A phenylalanine near the start of the target's chain sits on a short helix flanked by proline-containing loops, and the first and fourth helices of an 88-residue minibinder lie against this patch. The target is a DUF3168 domain-containing protein from Gammaproteobacteria, possibly just one domain of it.

Target sequence: MPPLFAICAANAGVTALLGDGPTRLYPFGDAPENVAKPYAVFQVLNGVPENYLDDPPDVDAWNIQIDIYATTGNSAEAVQKALRRALEGVCHITRLGRTGTEPSTQLKTTSLDISWYHPT

Starting binder: SRNLEFLSLASDIFMAINKMYYELKKKGKVSKSSFRKAKRLIRALKDFIDGRIVERLEKLLEEAVNDLEIMRKLYKVLREIVRARLAQ

The predicted pose of the binder on its target:
């Protein structure tokens, strides 16, 4: 598992929004009930790209989706920007999601995907 | 790299602290399994940092299981160790 949490928790821009101790960044399914907003969850995407079957690289490639939940769209977008700034120097940002509304909770949502290479 | 191994371990420790924090805040008590996991992970830091610092973290963990503010302190001490490592 790439060191996603440690990098985010050490970043002042992220902790200003997600909390300074503990930081509200959770593995998928692990966010506490009634967690303060904004918060984020991450999950490893286990899809296998078709184009690396013949000659696997010397590194593991990790594809991670980070979902953000907030009370306002502006808050969700601020968290997305902070996470992008914290992570773009150490991994590739592969997708920036649009702001939307989670139907069941009415929370404002957005997301980003990253691709992380870890030497094997 | 050695730094990537450290940061991966630190990330696991942060997540273990988050779980204990939630258990303490919501249930009033840290589970034995969460405590044992956090202790094992913290002890593994001896491969990366001064053992006296690790012993201090272990002592802080013992106190943290009964006090949310000490749990926050444990989290923040680890964060400062990570920040120092990233500044190198």
């Amino acid at each position: 598992m790439p060191p996603l949490f440690a990098i985010c928790a050490a970043n002042a821009g992220v902790t200003a929004l997600l909390g300074d101790g503990p930081t509200r960044l959770y593995p998928f399914g692990d966010a506490p009930e009634n967690v303060a907003k904004p918060y984020a969850v991450f999950q490893v995407l286990n899809g296998v790209p078709e184009n690396y079957l013949d000659d696997p690289p010397d590194v593991d490639a990790w594809n991670i989706q980070i979902d953000i939940y907030a009370t306002t769209g502006n808050s969700a977008e601020a968290v997305q920007k902070a996470l992008r700034r914290a992570l773009e120097g150490v991994c590739h940002i592969t997708r920036l999601g649009r702001t939307g509304t989670e139907p069941s909770t009415q929370l404002k949502t957005t997301s980003l995907d990253i691709s992380w290479y870890h030497p094997t | 790299s050695r730094n990537l191994e450290f940061l991966s371990l630190a990330s696991d420790i942060f997540m273990a602290i988050n779980k204990m924090y939630y258990e303490l805040k919501k249930k009033g008590k840290v589970s034995k399994s969460s405590f044992r996991k956090a202790k094992r992970l913290i002890r593994a830091l001896k491969d990366f940092i001064d053992g006296r610092i690790v012993e201090r973290l272990e002592k802080l963990l013992e106190e943290a299981v009964n006090d949310l503010e000490i749990m926050r302190k444990l989290y923040k001490v680890l964060r400062e160790i990570v920040r120092a490592r990233l500044a190198q």

Every structure and binding outcome here is predicted from modeling, not measured. Each mutant is made from, and compared with, the template, meaning the best design so far. All mutations are in the binder.

## Position 79

The binder's R79, on helix 4, rests against target A9 and D20 and hydrogen-bonds to the D20 backbone. Does R to K at position 79 gain or lose affinity?

It is predicted to lose a great deal. K79 keeps the A9 contact and forms a salt bridge with D20, but the backbone bond disappears. Positive charge alone seems insufficient, perhaps because arginine's flat tip offers more hydrogen-bonding options.

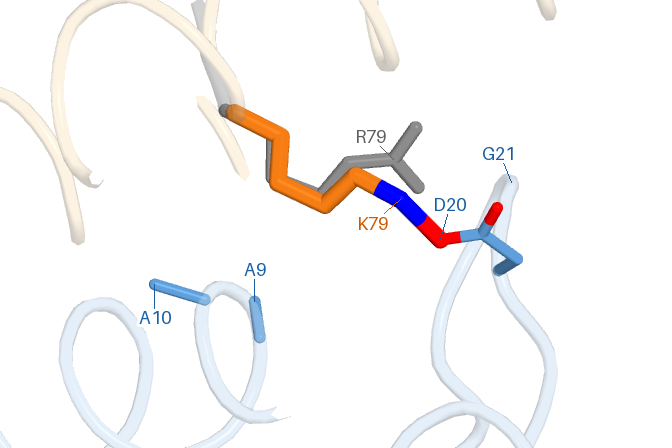
R to K at position 79 near target A9 and D20, with the old side chain gray, the new one orange and target residues blue. Here and below, any dashes link polar atoms that lie close in one sampled model; some don't hold up in repeat predictions, and the text doesn't count them.

## Positions 11, 14 and 21

On binder helix 1, S11 hydrogen-bonds to the target's A6 backbone, F14 lies against target F5, A6 and A9, and Y21 meets target P22. Do S to V at position 11, F to W at position 14 and Y to W at position 21 together enhance binding?

No, predicted binding falls sharply, and the model cannot place the binder reliably. Valine lacks serine's hydroxyl and both tryptophans add bulk, but their effects cannot be separated.

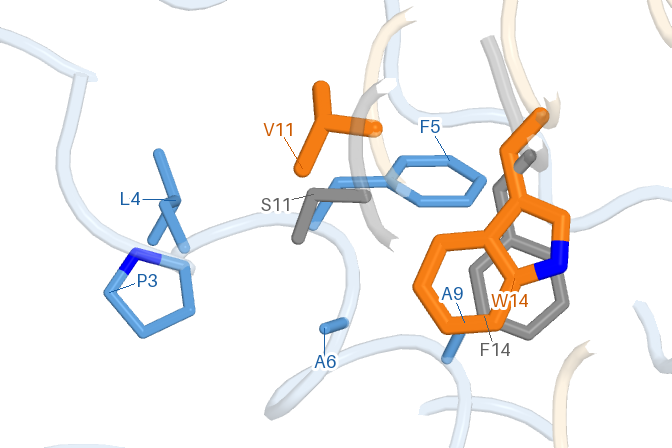
S to V at position 11 and F to W at position 14, near target F5, A6 and A9.

## Position 15

The binder's M15 nestles against target F5, P27 and F42. True or false: M to K at position 15 strengthens binding?

False; computed binding is far weaker, with no dependable bound arrangement. Lysine is similarly long and flexible, but probably pays heavily for bringing a charge into this nonpolar cluster.

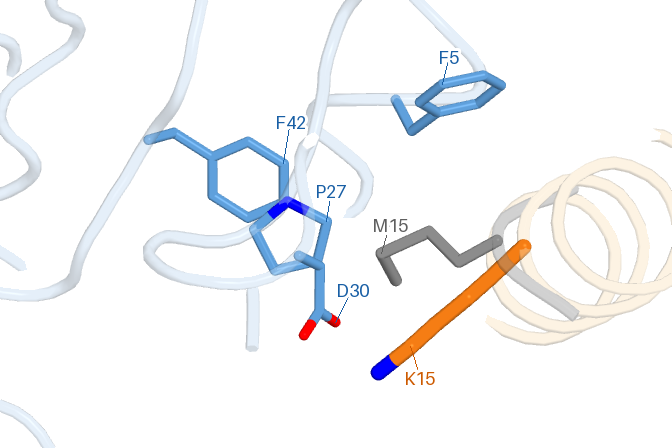
M to K at position 15, with target F5, P27 and F42.

## Positions 7, 21 and 75

The binder's L7 touches target P3, and its Y21 touches P22. Its Y75 covers target F5, G21 and P22 and hydrogen-bonds to T23. What should we expect from L to V at position 7 with Y to F at positions 21 and 75?

Binding is expected to diminish greatly. V7 and F21 keep the same partners, while F75 touches more target residues but loses the T23 bonds. More contacts do not guarantee a better design, and no single mutation can be blamed.

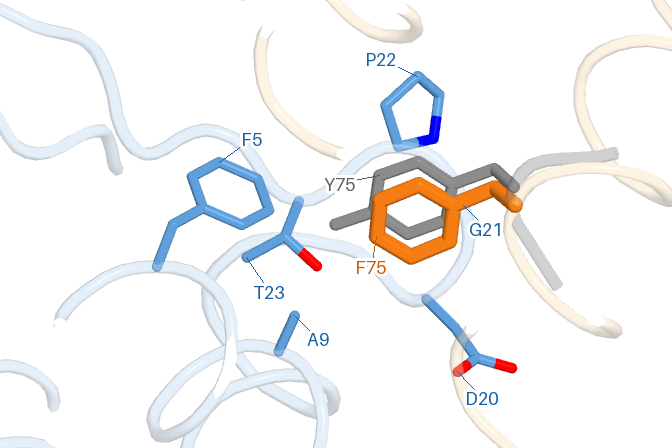
Y to F at position 75, near target F5, P22 and T23.

## Positions 10, 11 and 18

The binder's A10 grazes target A6, while its S11 and N18 hydrogen-bond to the target backbone at A6 and T23, respectively. How does a mutant with A to F at position 10, S to K at position 11 and N to R at position 18 fare?

It fares much worse in the prediction, and its placement is uncertain. Three larger side chains may crowd a helix face that approaches the target backbone closely.

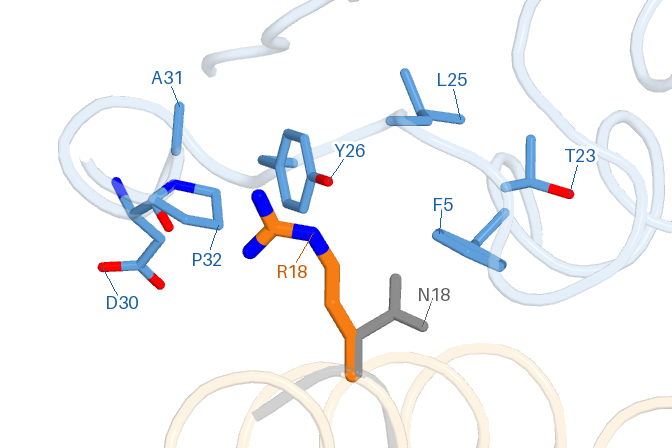
N to R at position 18 near target T23, L25 and Y26, with the mutant overlaid on the template's pose.

## Positions 10, 22 and 86

The binder's Y22 leans on target P32, while its A10 and L86 only brush target A6 and A10, respectively. Are A to F at position 10, Y to R at position 22 and L to V at position 86 likely to make it stickier?

No, it is predicted to be far less sticky, and no trustworthy complex emerges. Phenylalanine at position 10 is shared with the previous mutant, which makes it a suspect without isolating it.

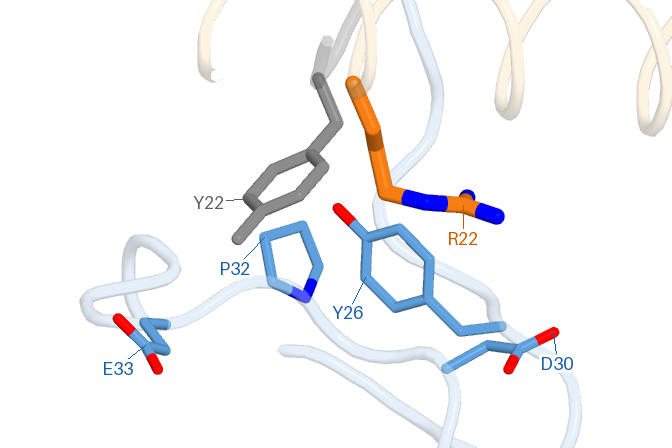
Y to R at position 22, near target Y26, P32 and E33.

## Position 8

The binder's S8 hydrogen-bonds to the backbone of target M1. Does S to F at position 8 raise or lower affinity?

It lowers predicted affinity substantially. F8 reaches target M1, P2, P3 and H118 but gives up the hydrogen bond. A small polar residue may fit better beside the target's chain end.

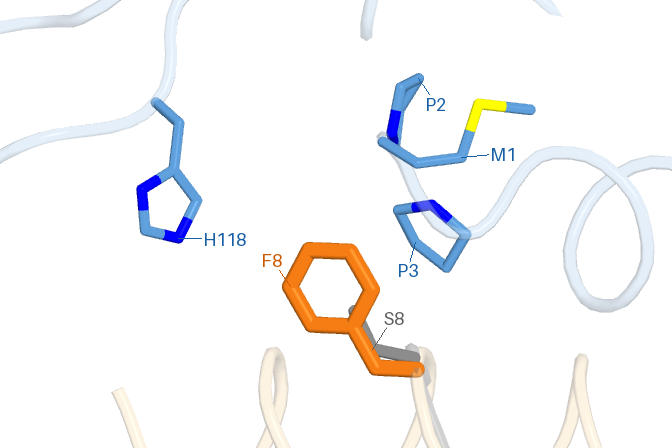
S to F at position 8, with target M1, P2, P3 and H118.

## Position 18

The binder's N18 hydrogen-bonds to the backbone of target T23. Does N to Q at position 18 enhance binding?

Yes, modeled binding improves, and this mutant becomes the template. Q18 keeps that bond, adds another to the target's L25 backbone, and lies against F5, P22 and Y26. One extra methylene apparently lets the same amide reach farther while adding nonpolar contact.

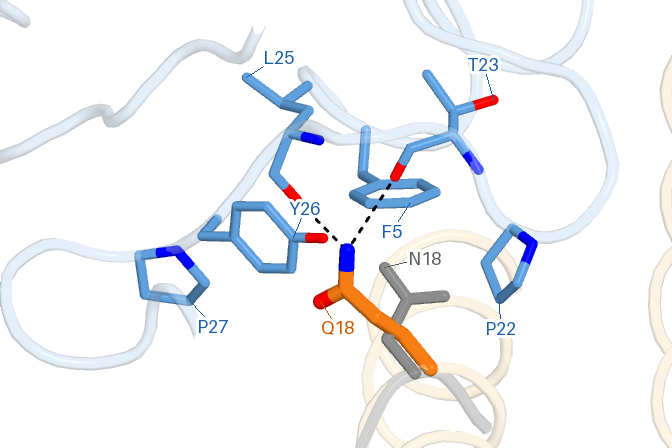
N to Q at position 18, among target F5, P22, T23, L25 and Y26.

## Position 4

The binder's L4 rests on target P3. True or false: L to V at position 4 strengthens binding?

False; predicted binding is essentially unchanged, so the template keeps leucine. V4 leaves P3 and just skims target H118, suggesting that leucine's contact contributes little.

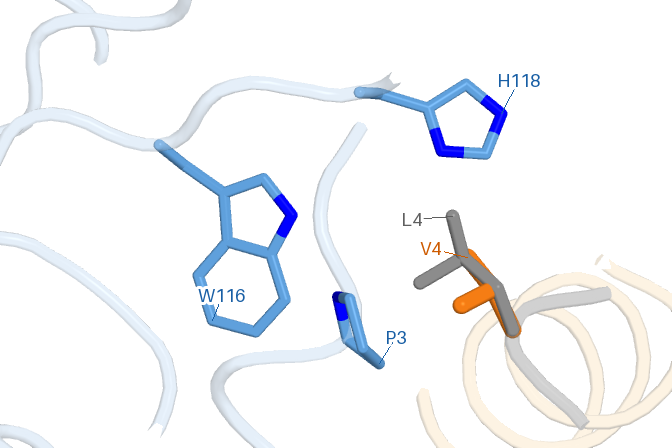
L to V at position 4, near target P3 and H118.

## Position 14

The binder's F14 sits against target F5, A6 and A9. What is the expected effect of F to W at position 14 on its own?

Binding is expected to drop steeply, and the model finds no convincing placement. The larger ring probably cannot fit against the target helix. This mutation could by itself account for the earlier result with two tryptophans.

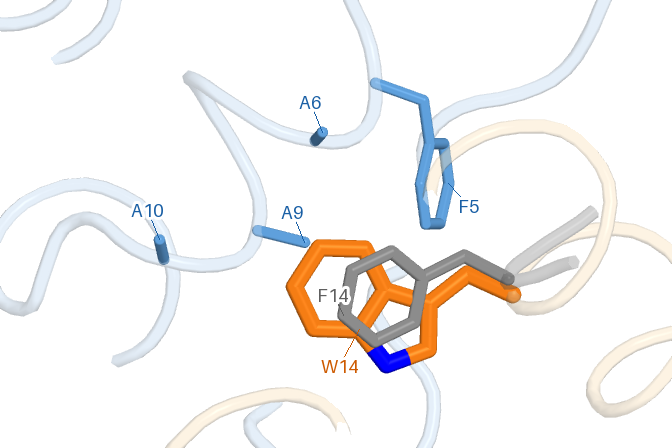
F to W at position 14, facing target F5, A6 and A9.

## Positions 67, 72 and 75

The binder's D67, in a loop, has no lasting target contact, and its R72 grazes target G21. Its Y75 now touches target F5, D20 and P22 and hydrogen-bonds to T23. How does D to S at position 67, with R to K at position 72 and Y to L at position 75, fare?

It fares better in the prediction, and all three mutations enter the template. S67 stays clear of the target, K72 settles on G21, and L75 rests on G21 and P22. Binder Y22 gains target P22, and binder R79 adds a bond to the A9 backbone, although some contacts go, including binder Q18's bond to L25. The smaller leucine may let the helices reseat, but the credit belongs to the set. Tyrosine's bonds to T23 are evidently dispensable in this combination.

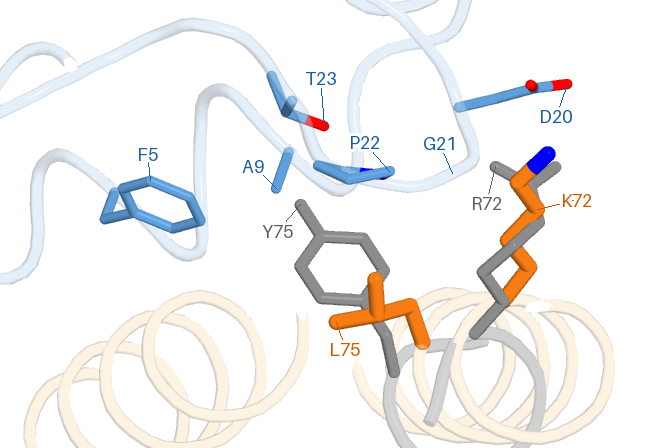
Y to L at position 75 and R to K at position 72, near target G21, P22 and T23.

## Positions 11, 22 and 75

The binder's S11 bonds to the target's A6 backbone. Its Y22 touches target P22, Y26 and P32 and hydrogen-bonds to Y26, and its L75 meets G21 and P22. Are S to T at position 11, Y to H at position 22 and L to F at position 75 likely to make it stickier?

No, predicted binding is much weaker. T11 adds a bond to the target's P3 backbone, and F75 reaches F5 and T23, but H22 retains only P32. Binder R79 also loses its bond to the G21 backbone. These losses may outweigh the gains, though the individual effects are unresolved.

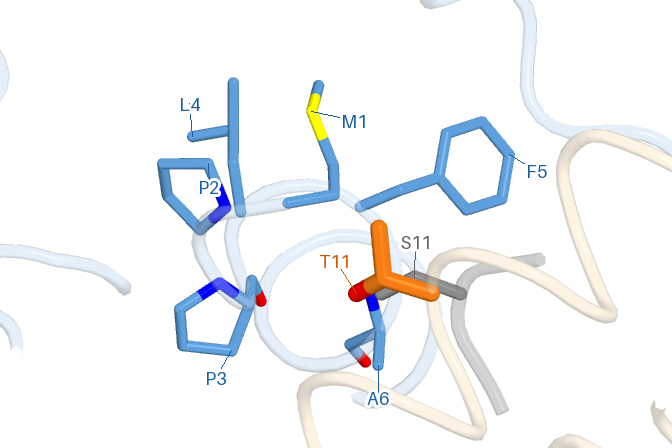
S to T at position 11, beside target P3, F5 and A6.

## Position 4 again

The binder's L4 still rests on target P3. Does L to Y at position 4 gain or lose affinity?

It gains predicted affinity, and Y4 joins the template. The ring spans target P2 and P3. Aromatic faces pair well with prolines, which may explain why tyrosine helps where leucine and valine perform alike.

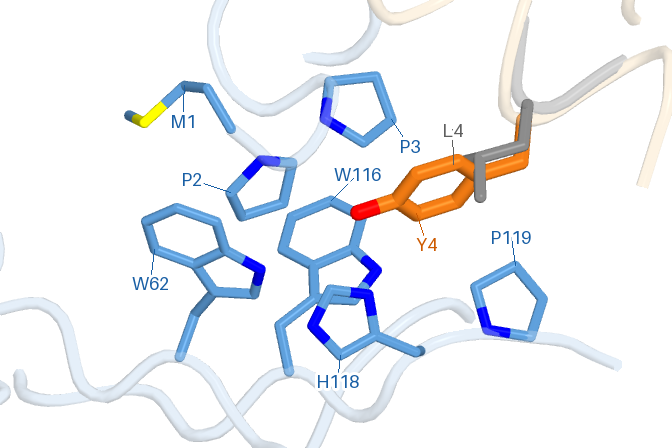
L to Y at position 4, near target P2 and P3.

## Position 21

The binder's Y21 lies against target P22. Does Y to H at position 21 enhance binding?

No, it reduces computed binding. H21 still touches P22, but the neighboring binder Y22 loses target P22 and Y26, including its hydrogen bond. Tyrosine at position 21 may help hold that neighbor in place.

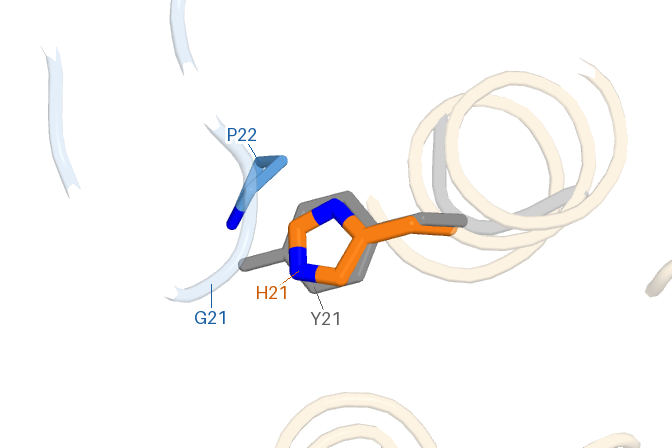
Y to H at position 21, beside target G21 and P22.

## Position 18 again

The binder's Q18 touches target F5 and P22 and bonds to the T23 backbone. True or false: Q to H at position 18 strengthens binding?

False; modeled binding weakens. H18 preserves these contacts, while binder M15 loses target P27. A rigid ring may fit less comfortably than glutamine, though the contacts explain the difference only partly.

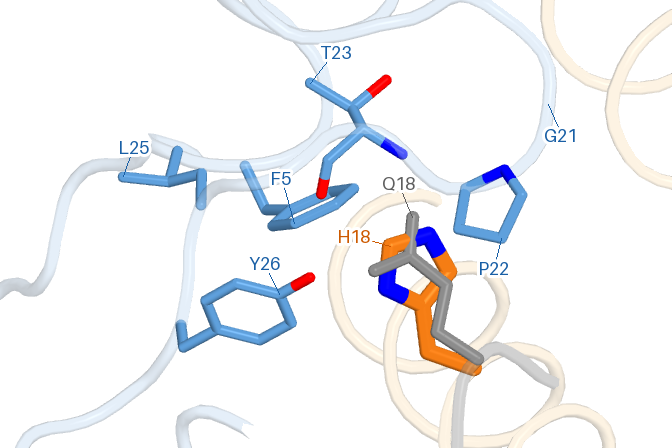
Q to H at position 18, with target F5, P22 and T23.

## Positions 14, 79 and 86

The binder's F14 covers target F5, A6 and A9, and its L86 brushes target A10. Its R79 now hydrogen-bonds to target T23 and the backbones of A9, D20 and G21. What should we expect from F to A at position 14, R to L at position 79 and L to F at position 86?

A large loss of binding is expected. A14 touches only F5, L79 touches only A9, and F86 picks up target I7. That new contact probably cannot make up for losing both a ring and a hydrogen-bond network.

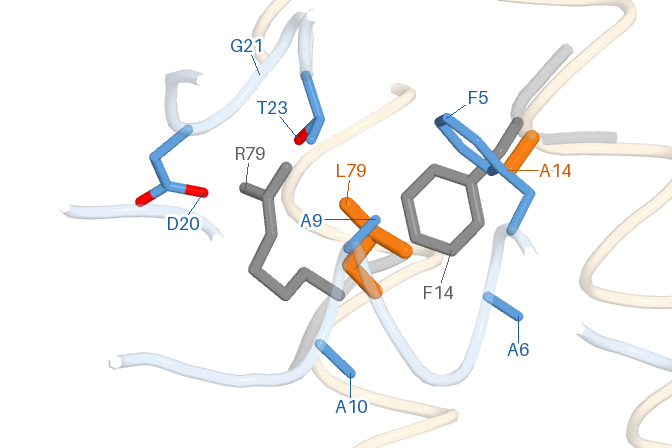
R to L at position 79 and F to A at position 14, near target F5, A9 and D20.

## What the target favors

The best design carries Y4, Q18, S67, K72 and L75. It is predicted to bind far better than the starting binder, with a confidently modeled interface.

Final binder: SRNYEFLSLASDIFMAIQKMYYELKKKGKVSKSSFRKAKRLIRALKDFIDGRIVERLEKLLEEAVNSLEIMKKLLKVLREIVRARLAQ

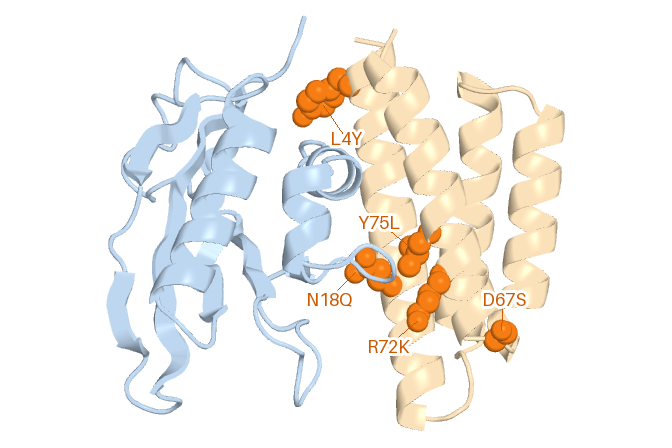
The final complex, with the target pale blue, the binder pale orange and the side chains changed from the start as orange spheres.

The predictions favor a nonpolar center around target F5, supplied by binder F14 and M15. They favor tyrosines at binder positions 4, 21 and 22 against the target's prolines. Glutamine at position 18 and arginine at position 79 suit the exposed backbone of the target loop running from D20 to T23. Leucine at position 75 is favored together with S67 and K72, and serine is the cautious choice at positions 8 and 11.

In the binder, the predictions argue against bulk at position 8, tryptophan at 14, lysine at 15 or 79, and histidine at 18 or 21. Phenylalanine at 10 or 75 appears only in much poorer mutants, but always alongside other mutations, so the case against it is weaker.